Mutating a nanobody against a DUF721 domain protein

The target was a DUF721 domain-containing protein from Nevskiaceae.

Target sequence: MNPQKFDGKPIGDWLRQQPSELRGLLDRARLLADINRALPSWSAEPWVALIRVANVRGETLVIHARTAAALVPLRYRSTALLAWLNQRFCLGCTKTEAKVKPEPAR

Starting nanobody, numbered sequentially along the chain: QVQLVESGGGLVQAGGSLRLSCAASGSISSIEAVGWYRQAPGKERELVAAIYIGSGTAYYADSVKGRFTISRDNAKNTVYLQMNSLKPEDTAVYYCAARTYSYGGLYWGQGTQVTVSS

The predicted pose of the binder on its target:
Amino acid sequence: MNPQKFDGKPIGDWLRQQPSELRGLLDRARLLADINRALPSWSAEPWVALIRVANVRGETLVIHARTAAALVPLRYRSTALLAWLNQRFCLGCTKTEAKVKPEPAR
Amino acid sequence: QVQLVESGGGLVQAGGSLRLSCAASGSISSIEAVGWYRQAPGKERELVAAIYIGSGTAYYADSVKGRFTISRDNAKNTVYLQMNSLKPEDTAVYYCAARTYSYGGLYWGQGTQVTVSS
């Protein structure tokens, strides 16, 4: 019996070709790296260097700040940041969650 | 890699409806999300709606929420934007865009004109 191509169904069914869970995790890491690399292009304000996007979780952009001092400007500017990232990366995020991740004592 | 072709634009009276289609081809297994953007004359391109291909989770800009519905037909590799209760302010060129999981760039269609007359 000749093993045939998938008959009558060319490669075009998006669901059959969905990334695996591992592949999806690696692709998410790449996306986050690209987002964080782009942040200086959005704003040169000093507090932006104190934040990073730690995750994109559905409609939520998860941000870590190195110090609590970054949370105030972030709260004020979060709508503009979301709009810029949504436009640039097609994210569809509607809200932010921010968490302080302080540097350890030395 | 990914080619996108939009269709379904046209002229419609205010209050009317249109359905836009975005047909994807090429390396479509790499597509994670598809969005509809629009650009009116003299304005920047803006994201109107987006859908995650796997989950079907959808996002809408506030200006279109409740009037526009994004959907997918994975068997046809097509994403739709159903636009109801159209207003003259919705007049723009509408672009389909795809984000892939393998890289952070966007692939763009060539656009389809939507004109809403009063």
């Amino acid at each position: 019996m000749n093993p045939q191509k998938f008959d009558g169904k060319p490669i075009g069914d998006w669901l059959r070709q969905q990334p695996s869970e591992l592949r999806g995790l690696l692709d998410r890491a790449r996306l986050l790296a690209d987002i964080n690399r782009a942040l200086p292009s959005w704003s040169a304000e000093p507090w932006v260097a104190l934040i990073r996007v730690a995750n994109v979780r559905g409609e939520t952009l998860v941000i870590h700040a190195r110090t609590a001092a970054a949370l105030v400007p972030l709260r004020y500017r979060s709508t503009a940041l979301l709009a810029w990232l949504n436009q640039r990366f097609c994210l569809g995020c509607t809200k932010t969650e921010a968490k302080v991740k302080p540097e350890p004592a030395r | 890699q990914v080619q996108l072709v939009e269709s379904g634009g046209g002229l419609v009276q205010a209050g009317g409806s249109l359905r836009l289609s975005c047909a994807a081809s090429g390396s479509i297994s790499s597509i994670e999300a598809v969005g509809w953007y629009r650009q009116a004359p003299g304005k920047e391109r803006e994201l109107v709606a987006a859908i995650y291909i796997g989950s079907g989770t959808a996002y809408y800009a506030d200006s279109v929420k409740g009037r526009f519905t994004i959907s997918r037909d994975n068997a046809k590799n097509t994403v739709y934007l159903q636009m109801n209760s159209l207003k003259p302010e919705d007049t723009a060129v509408y672009y389909c865009a795809a984000r892939t999981y393998s890289y952070g760039g966007l692939y763009w269609g060539q656009g389809t004109q939507v004109t809403v007359s009063s």

All structures and changes in binding described here were predicted by computation, and none was checked by experiment.

The first step changed the nanobody's tyrosine 52 to phenylalanine in CDR2 and glycine 105 to proline in CDR3. Neither old residue had known contacts, because the starting design could not be placed reliably on the target. The variant ranked worse. It could not be placed either, leaving no contacts to explain the result, and the starting design remained the parent.

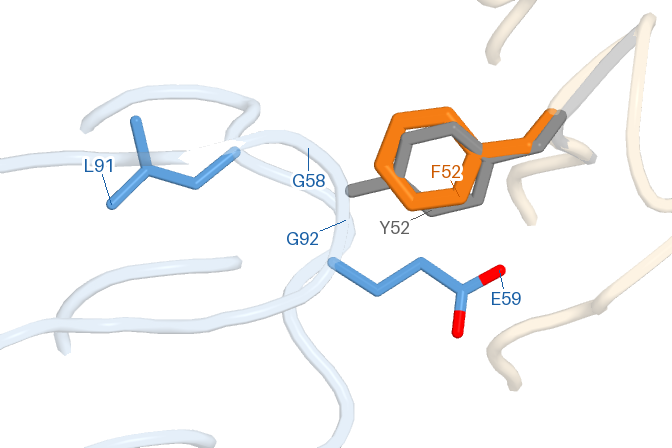
Tyrosine 52 to phenylalanine near target Gly58, Glu59, Leu91 and Gly92, with the old side chain overlaid in gray, the new one in orange and target residues in blue. Dashes in these pictures mark polar contacts in a single prediction; the discussion ignores those that don't recur across predictions.

The next step took threonine 57 to serine in CDR2 and glycine 104 to arginine in CDR3, again with no known contacts to lose. Predicted affinity increased, and this became the parent. A defined pose emerged, with Ser57 hydrogen bonding to target Glu59 and Arg104 lying against target Arg30 despite their shared positive charge. Either mutation may have helped anchor it.

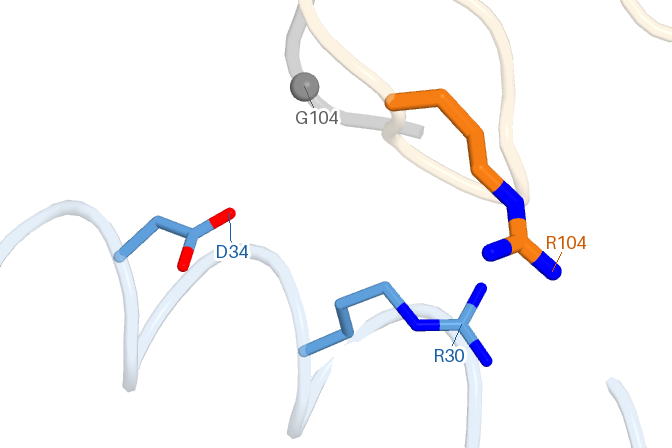
Glycine 104 to arginine, with target Arg30 and Asp34.

Serine 29 to isoleucine in CDR1 came paired with tyrosine 103 to leucine in CDR3. The serine had grazed target Asp13, Trp14 and Gln17, while the tyrosine rested on target Leu31, Asp34 and Phe89. The pair ranked worse and was dropped. Ile29 settled against Gln17, but Leu103 found no lasting partner, and the nanobody's Tyr101 let go of target Gln18 and Pro19. Leucine may have been too short to replace the ring.

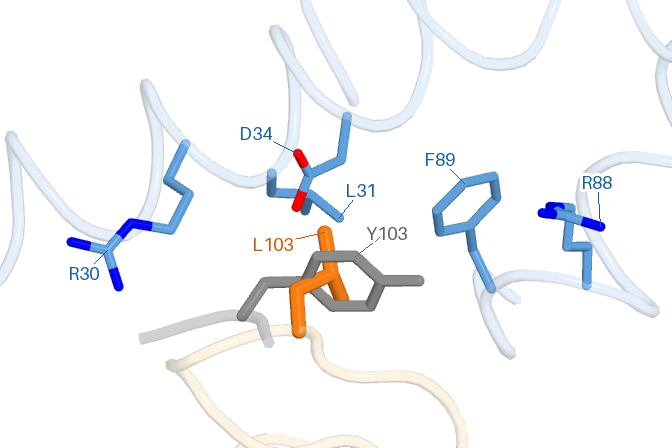
Tyrosine 103 to leucine, with target Leu31, Asp34 and Phe89.

Three CDR1 mutations followed: isoleucine 28 to valine, serine 29 to leucine and glutamate 32 to tyrosine. Ile28 had leaned on target Asp13, Ser29 had its light contacts nearby, and Glu32 formed a salt bridge with target Arg28. Predicted affinity decreased sharply, so the parent stayed. No reliable pose remained. Losing the salt bridge may have contributed, though any of the three could have been responsible.

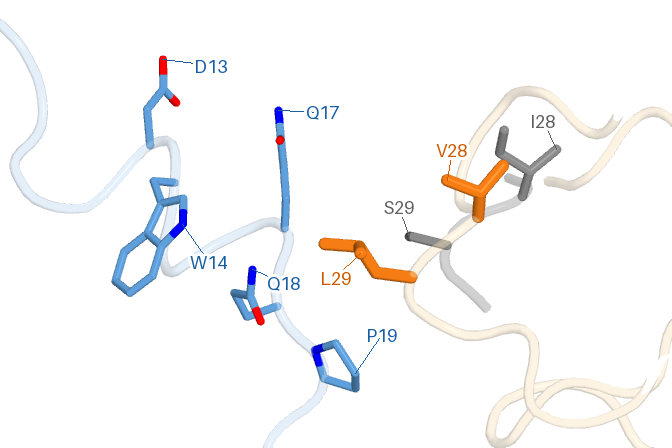
Serine 29 to leucine and isoleucine 28 to valine, with target Asp13, Trp14 and Gln17.

Another step changed glutamate 32 to tryptophan, along with arginine 99 to isoleucine in CDR3. While Glu32 paired with target Arg28, Arg99 sat near that same positive charge, pressed on target Cys90 and hydrogen bonded to the backbone of Phe89 and Cys90. The design ranked far worse and was discarded. Its pose was uncertain, plausibly because the two hydrophobic replacements gave up both sets of polar contacts.

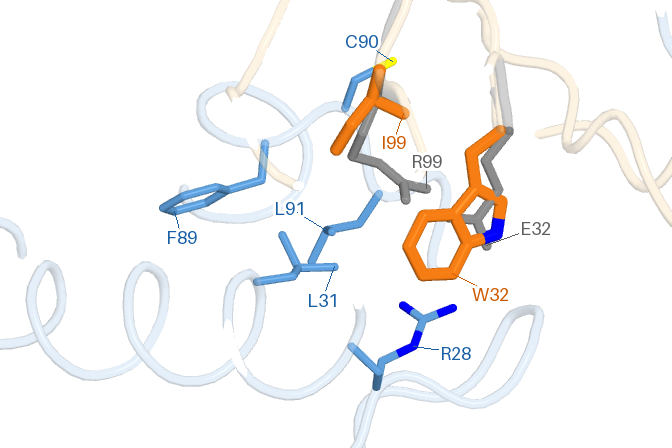
Arginine 99 to isoleucine and glutamate 32 to tryptophan, overlaid on the parent's pose near target Arg28, Phe89 and Cys90.

Next came isoleucine 28 to threonine, tyrosine 52 to proline and tyrosine 101 to valine, one in each CDR. Ile28 had touched target Asp13. Tyr52 had rested on target Leu91 and hydrogen bonded to the backbone of Gly58 and Leu91, and Tyr101 had bonded to target Gln18 while lying on Pro19. Predicted affinity increased greatly, and all three were carried forward.

The nanobody had shifted. Pro52 sat on target Gly92, Val101 brushed target Asp27, and Thr28 had no steady partner. The nanobody's Ala24, Val34 and Ile53 left target Trp14, while its Leu47 gained a backbone hydrogen bond to target Gln87 and its Tyr59 met target Ala83. The gain probably came from this new seating, though no single mutation could be credited.

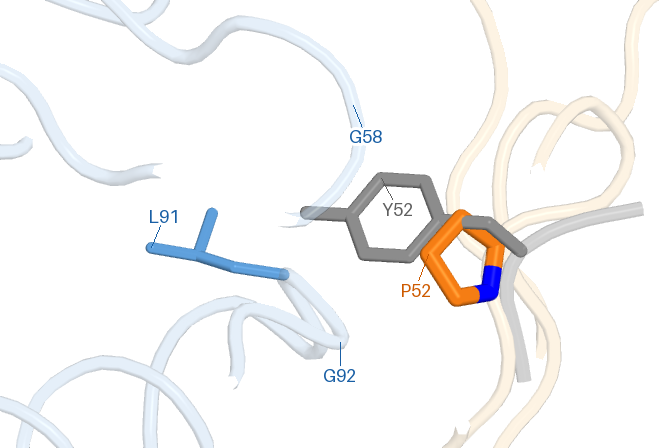
Tyrosine 52 to proline, with the old nanobody overlaid on the new pose near target Gly58, Leu91 and Gly92.

Glycine 54 to threonine was then tried alone, at a CDR2 position with no steady target contact. It ranked better and joined the parent. Thr54 only skimmed target Gly58, but its neighbor Pro52 now packed there too, and Ser55 gained a hydrogen bond to target Glu59. Threonine allows fewer backbone shapes than glycine, so it may have steadied the loop.

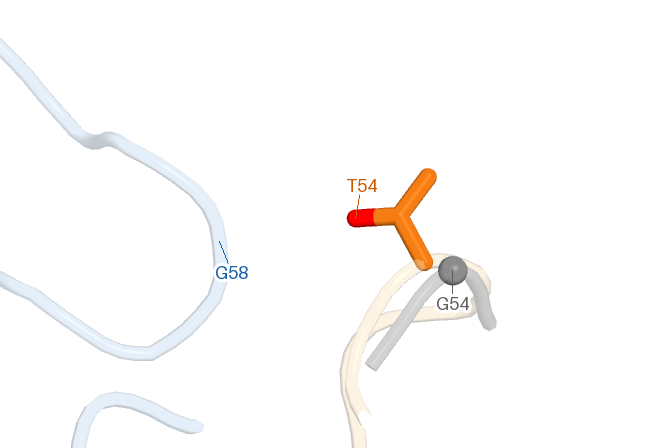
Glycine 54 to threonine, with target Gly58.

The following step combined glycine 35 to aspartate in CDR1 with arginine 99 to lysine and leucine 106 to asparagine in CDR3. Gly35 had lightly touched target Cys90, and Leu106 had packed against it. Arg99 lay on target Leu31 and Leu91 and bonded to the backbone of Phe89 and Cys90. The combination ranked far worse and was not kept. It had no dependable pose. Polar groups may have suited the greasy surface around Cys90 poorly, and lysine, though positive, lacks arginine's broad hydrogen-bonding tip.

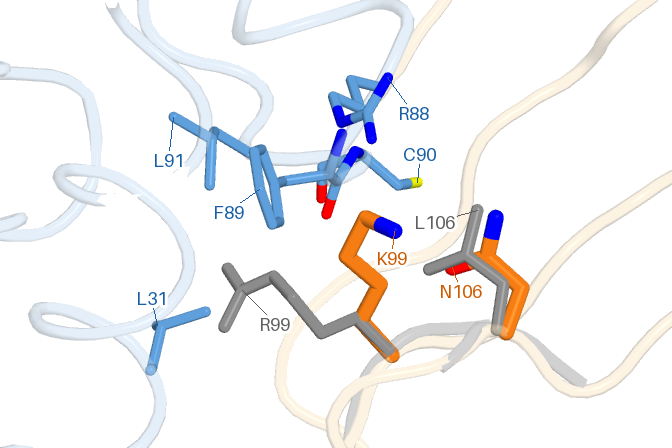
Arginine 99 to lysine and leucine 106 to asparagine, overlaid on the parent's pose near target Phe89, Cys90 and Leu91.

Arginine 99 to valine changed that same residue, with those same contacts, by itself. Predicted affinity decreased steeply, and the parent kept its arginine. The defined pose was lost, and here the effect belonged to one position. Valine's side chain is short and cannot donate hydrogen bonds, so it probably replaced neither the packing nor the grip on the target's backbone.

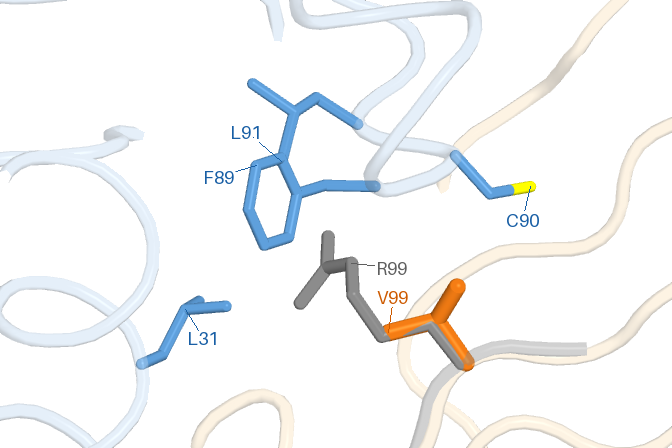
Arginine 99 to valine, overlaid on the parent's pose near target Leu31, Phe89, Cys90 and Leu91.

Glycine 35 to alanine was tested with tyrosine 103 to leucine. The glycine sat at the edge of target Cys90, and the tyrosine still covered target Leu31, Asp34 and Phe89. This ranked far worse, leaving the parent unchanged. The variant could not be placed with confidence. Leu103 had now appeared in two losing designs, suggesting that the ring mattered, although the added methyl at 35 might also have crowded the interface.

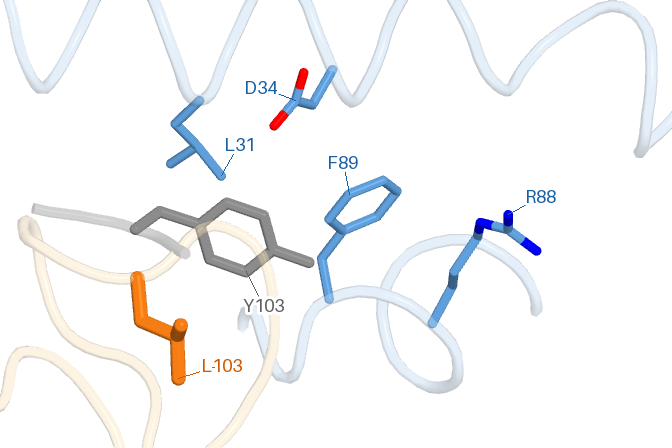
Tyrosine 103 to leucine, overlaid on the parent's pose near target Leu31, Asp34 and Phe89.

The next mutations were proline 52 to tyrosine, valine 101 to tyrosine and arginine 104 to serine. Pro52 had lain on target Gly58 and Gly92, Val101 had brushed target Asp27, and Arg104 had been close to target Arg30. Predicted affinity decreased heavily, and none was retained. The pose moved: Tyr52 returned to target Leu91, Tyr101 landed on target Gly12, and Ser104 had no stable contact. The nanobody's Ser55 and Ser57 both lost target Glu59, and its Leu47 stopped packing on target Gln87. A large ring at 52 may have pushed CDR2 out of place.

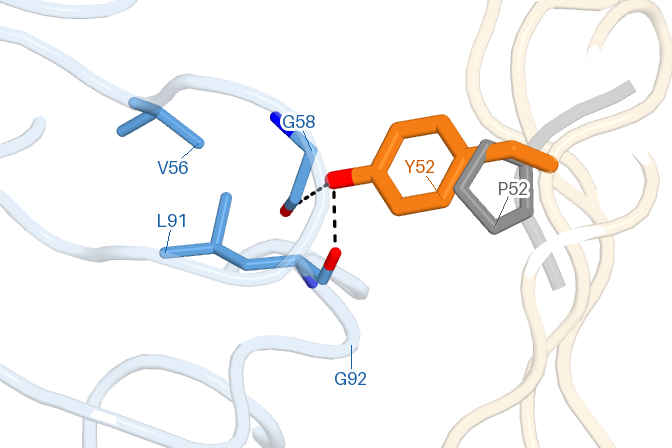
Proline 52 to tyrosine, with the old nanobody overlaid on the new pose near target Gly58, Leu91 and Gly92.

Proline 52 to phenylalanine was then combined with threonine 54 to glutamate and arginine 104 to serine. Pro52 and Thr54 had both met target Gly58, the latter only faintly, and Arg104 was still beside target Arg30. This too ranked far worse and was set aside. No trustworthy pose was found. Bulk at 52, a negative charge near target Glu59 and the missing arginine were all possible causes.

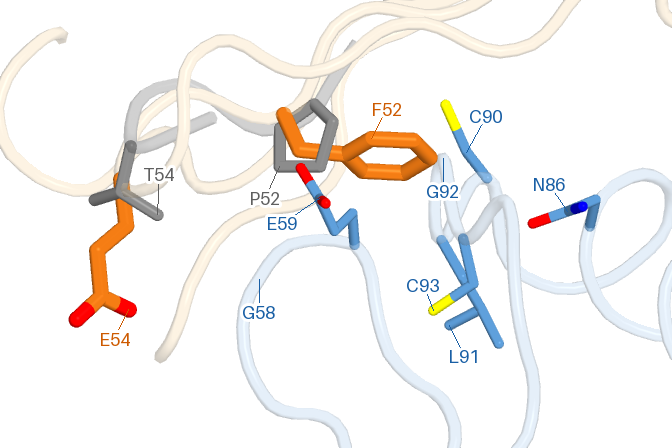
Proline 52 to phenylalanine and threonine 54 to glutamate, overlaid on the parent's pose near target Gly58, Glu59 and Gly92.

Glutamate 32 to isoleucine was paired with valine 101 to tyrosine. Glu32 had held its salt bridge with target Arg28, while Val101 hardly reached target Asp27. Predicted affinity increased, making this the new parent.

Ile32 only grazed target Leu31, but Tyr101 spread across target Asp27, Arg28 and Leu31 and hydrogen bonded to Arg28. The nanobody's Ala33 gained target Leu91, and its Tyr37 bonded to the backbone of target Asn86. Arg99 exchanged its hydrogen bond to Cys90 for packing and left Leu91, and Tyr103 left Leu31. The salt bridge was evidently dispensable here, perhaps because Tyr101 took over Arg28. The same tyrosine had appeared in poorer poses, so its value probably depended on how the rest of the nanobody sat.

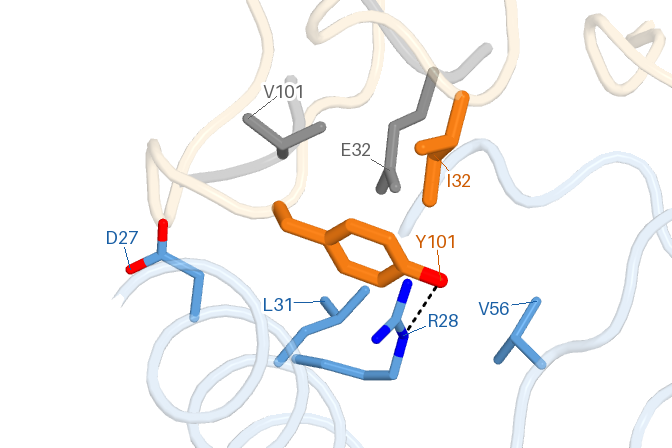
Valine 101 to tyrosine and glutamate 32 to isoleucine, with target Asp27, Arg28 and Leu31.

A further step made isoleucine 32 to aspartate and proline 52 to threonine. The isoleucine had just touched target Leu31, and the proline had covered target Gly58 and Gly92. The result ranked far worse, and the parent stood. Asp32 still brushed Leu31, but Thr52 had no steady contact and the nanobody slid. Its Ile31 and Ile53 met target Trp14 and its Tyr59 reached target Thr94, while Ala33, Tyr37 and Leu47 lost contacts with target Leu91, Asn86 and Gln87. Since threonine is small, proline's rigidity may have mattered as well as its size, though Asp32 could share the blame.

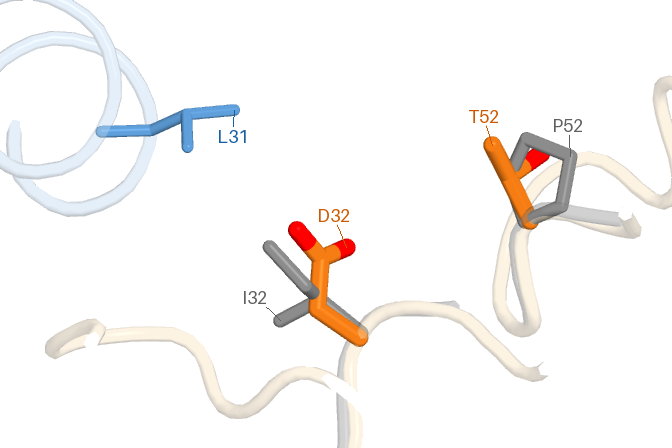
Proline 52 to threonine and isoleucine 32 to aspartate, with the old nanobody overlaid on the new pose near target Leu31.

Valine 34 to tyrosine and glycine 35 to proline, both in CDR1, came with tyrosine 101 to glycine. The first two had lightly touched target Cys90, and Tyr101 had its broad contact with target Asp27, Arg28 and Leu31. Predicted affinity decreased markedly, and the variant was dropped. Its placement was uncertain. Glycine removed the whole side chain at 101, and the other mutations may have distorted the base of CDR1.

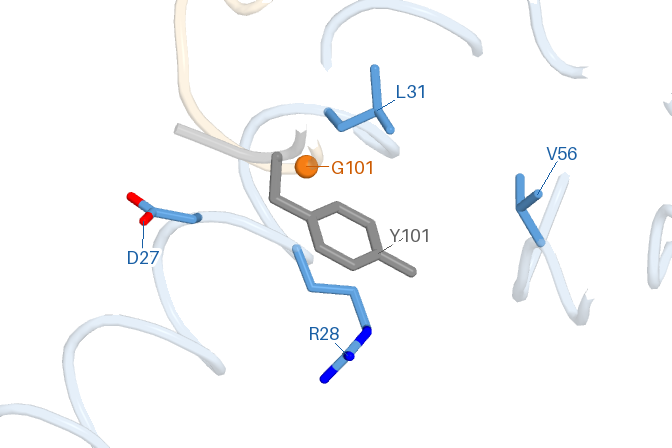
Tyrosine 101 to glycine, overlaid on the parent's pose near target Asp27, Arg28 and Leu31.

Alanine 58 to valine in CDR2 was tried with arginine 99 to aspartate. Ala58 had skimmed target Thr94, while Arg99 packed against target Leu31, Phe89 and Cys90 and bonded to the Phe89 backbone. The pair ranked far worse and was rejected. No clear pose survived. Aspartate is short and a poor partner for backbone carbonyls, a likely reason that fitted the other replacements of Arg99, although Val58 was not tested separately.

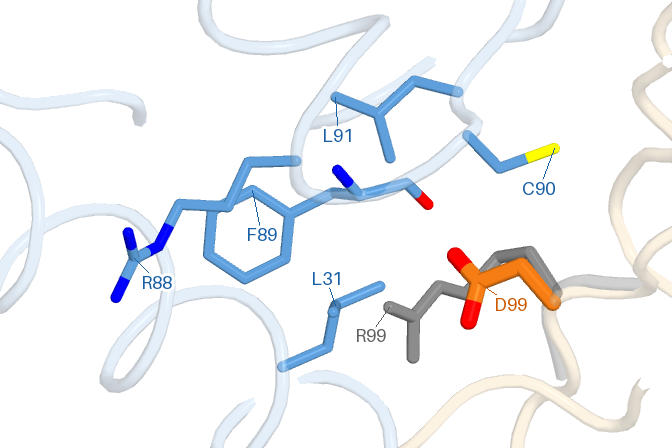
Arginine 99 to aspartate, overlaid on the parent's pose near target Leu31, Phe89 and Cys90.

The best design was therefore the parent made by glutamate 32 to isoleucine and valine 101 to tyrosine. It ranked far better than the start and had a confidently predicted interface. It carried Thr28, Ile32, Pro52, Thr54, Ser57 and Arg104, with Tyr101 restored.

Its sequence: QVQLVESGGGLVQAGGSLRLSCAASGSTSSIIAVGWYRQAPGKERELVAAIPITSGSAYYADSVKGRFTISRDNAKNTVYLQMNSLKPEDTAVYYCAARTYSYRGLYWGQGTQVTVSS

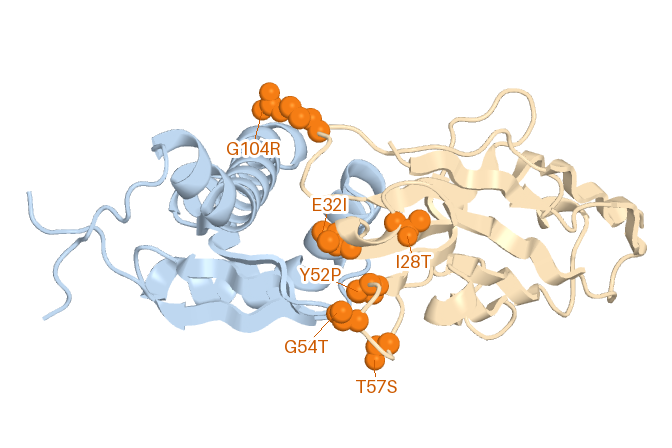
The whole final complex, with the target in pale blue, the nanobody in pale orange and side chains that differ from the start as orange spheres.

The predictions favored a binder centered on the target's stretch from Asn86 to Gly92 and its helix from Asp27 to Arg37. The best-supported need was arginine at nanobody position 99, long enough to pack on target Leu31, Phe89 and Cys90 while bonding to the backbone. Around it, the nanobody's Leu106 and Ala33 offered nonpolar surfaces to target Cys90 and Leu91, and its framework residues Tyr37, Arg45 and Leu47 hydrogen bonded to target Gln87.

On the helix, the predictions favored tyrosine at nanobody position 101 to cover target Arg28 and Leu31, and arginine at 104, which ended up lying on target Arg30 and forming a salt bridge with Asp34 despite nearby Arg37. In CDR2 they favored a compact, rigid proline at 52 against the two target glycines, threonine at 54 and a serine hydroxyl at 55 for target Glu59, with Tyr59 resting on target Ala83, Asn86 and Gly92.

They argued against replacing the nanobody's Arg99 and against poses that drifted toward target Trp14. More tentatively, since these mutations always came with others, they disfavored replacing Pro52, Tyr103 or Arg104, putting an aromatic ring at 32, or adding any side chain at Gly35.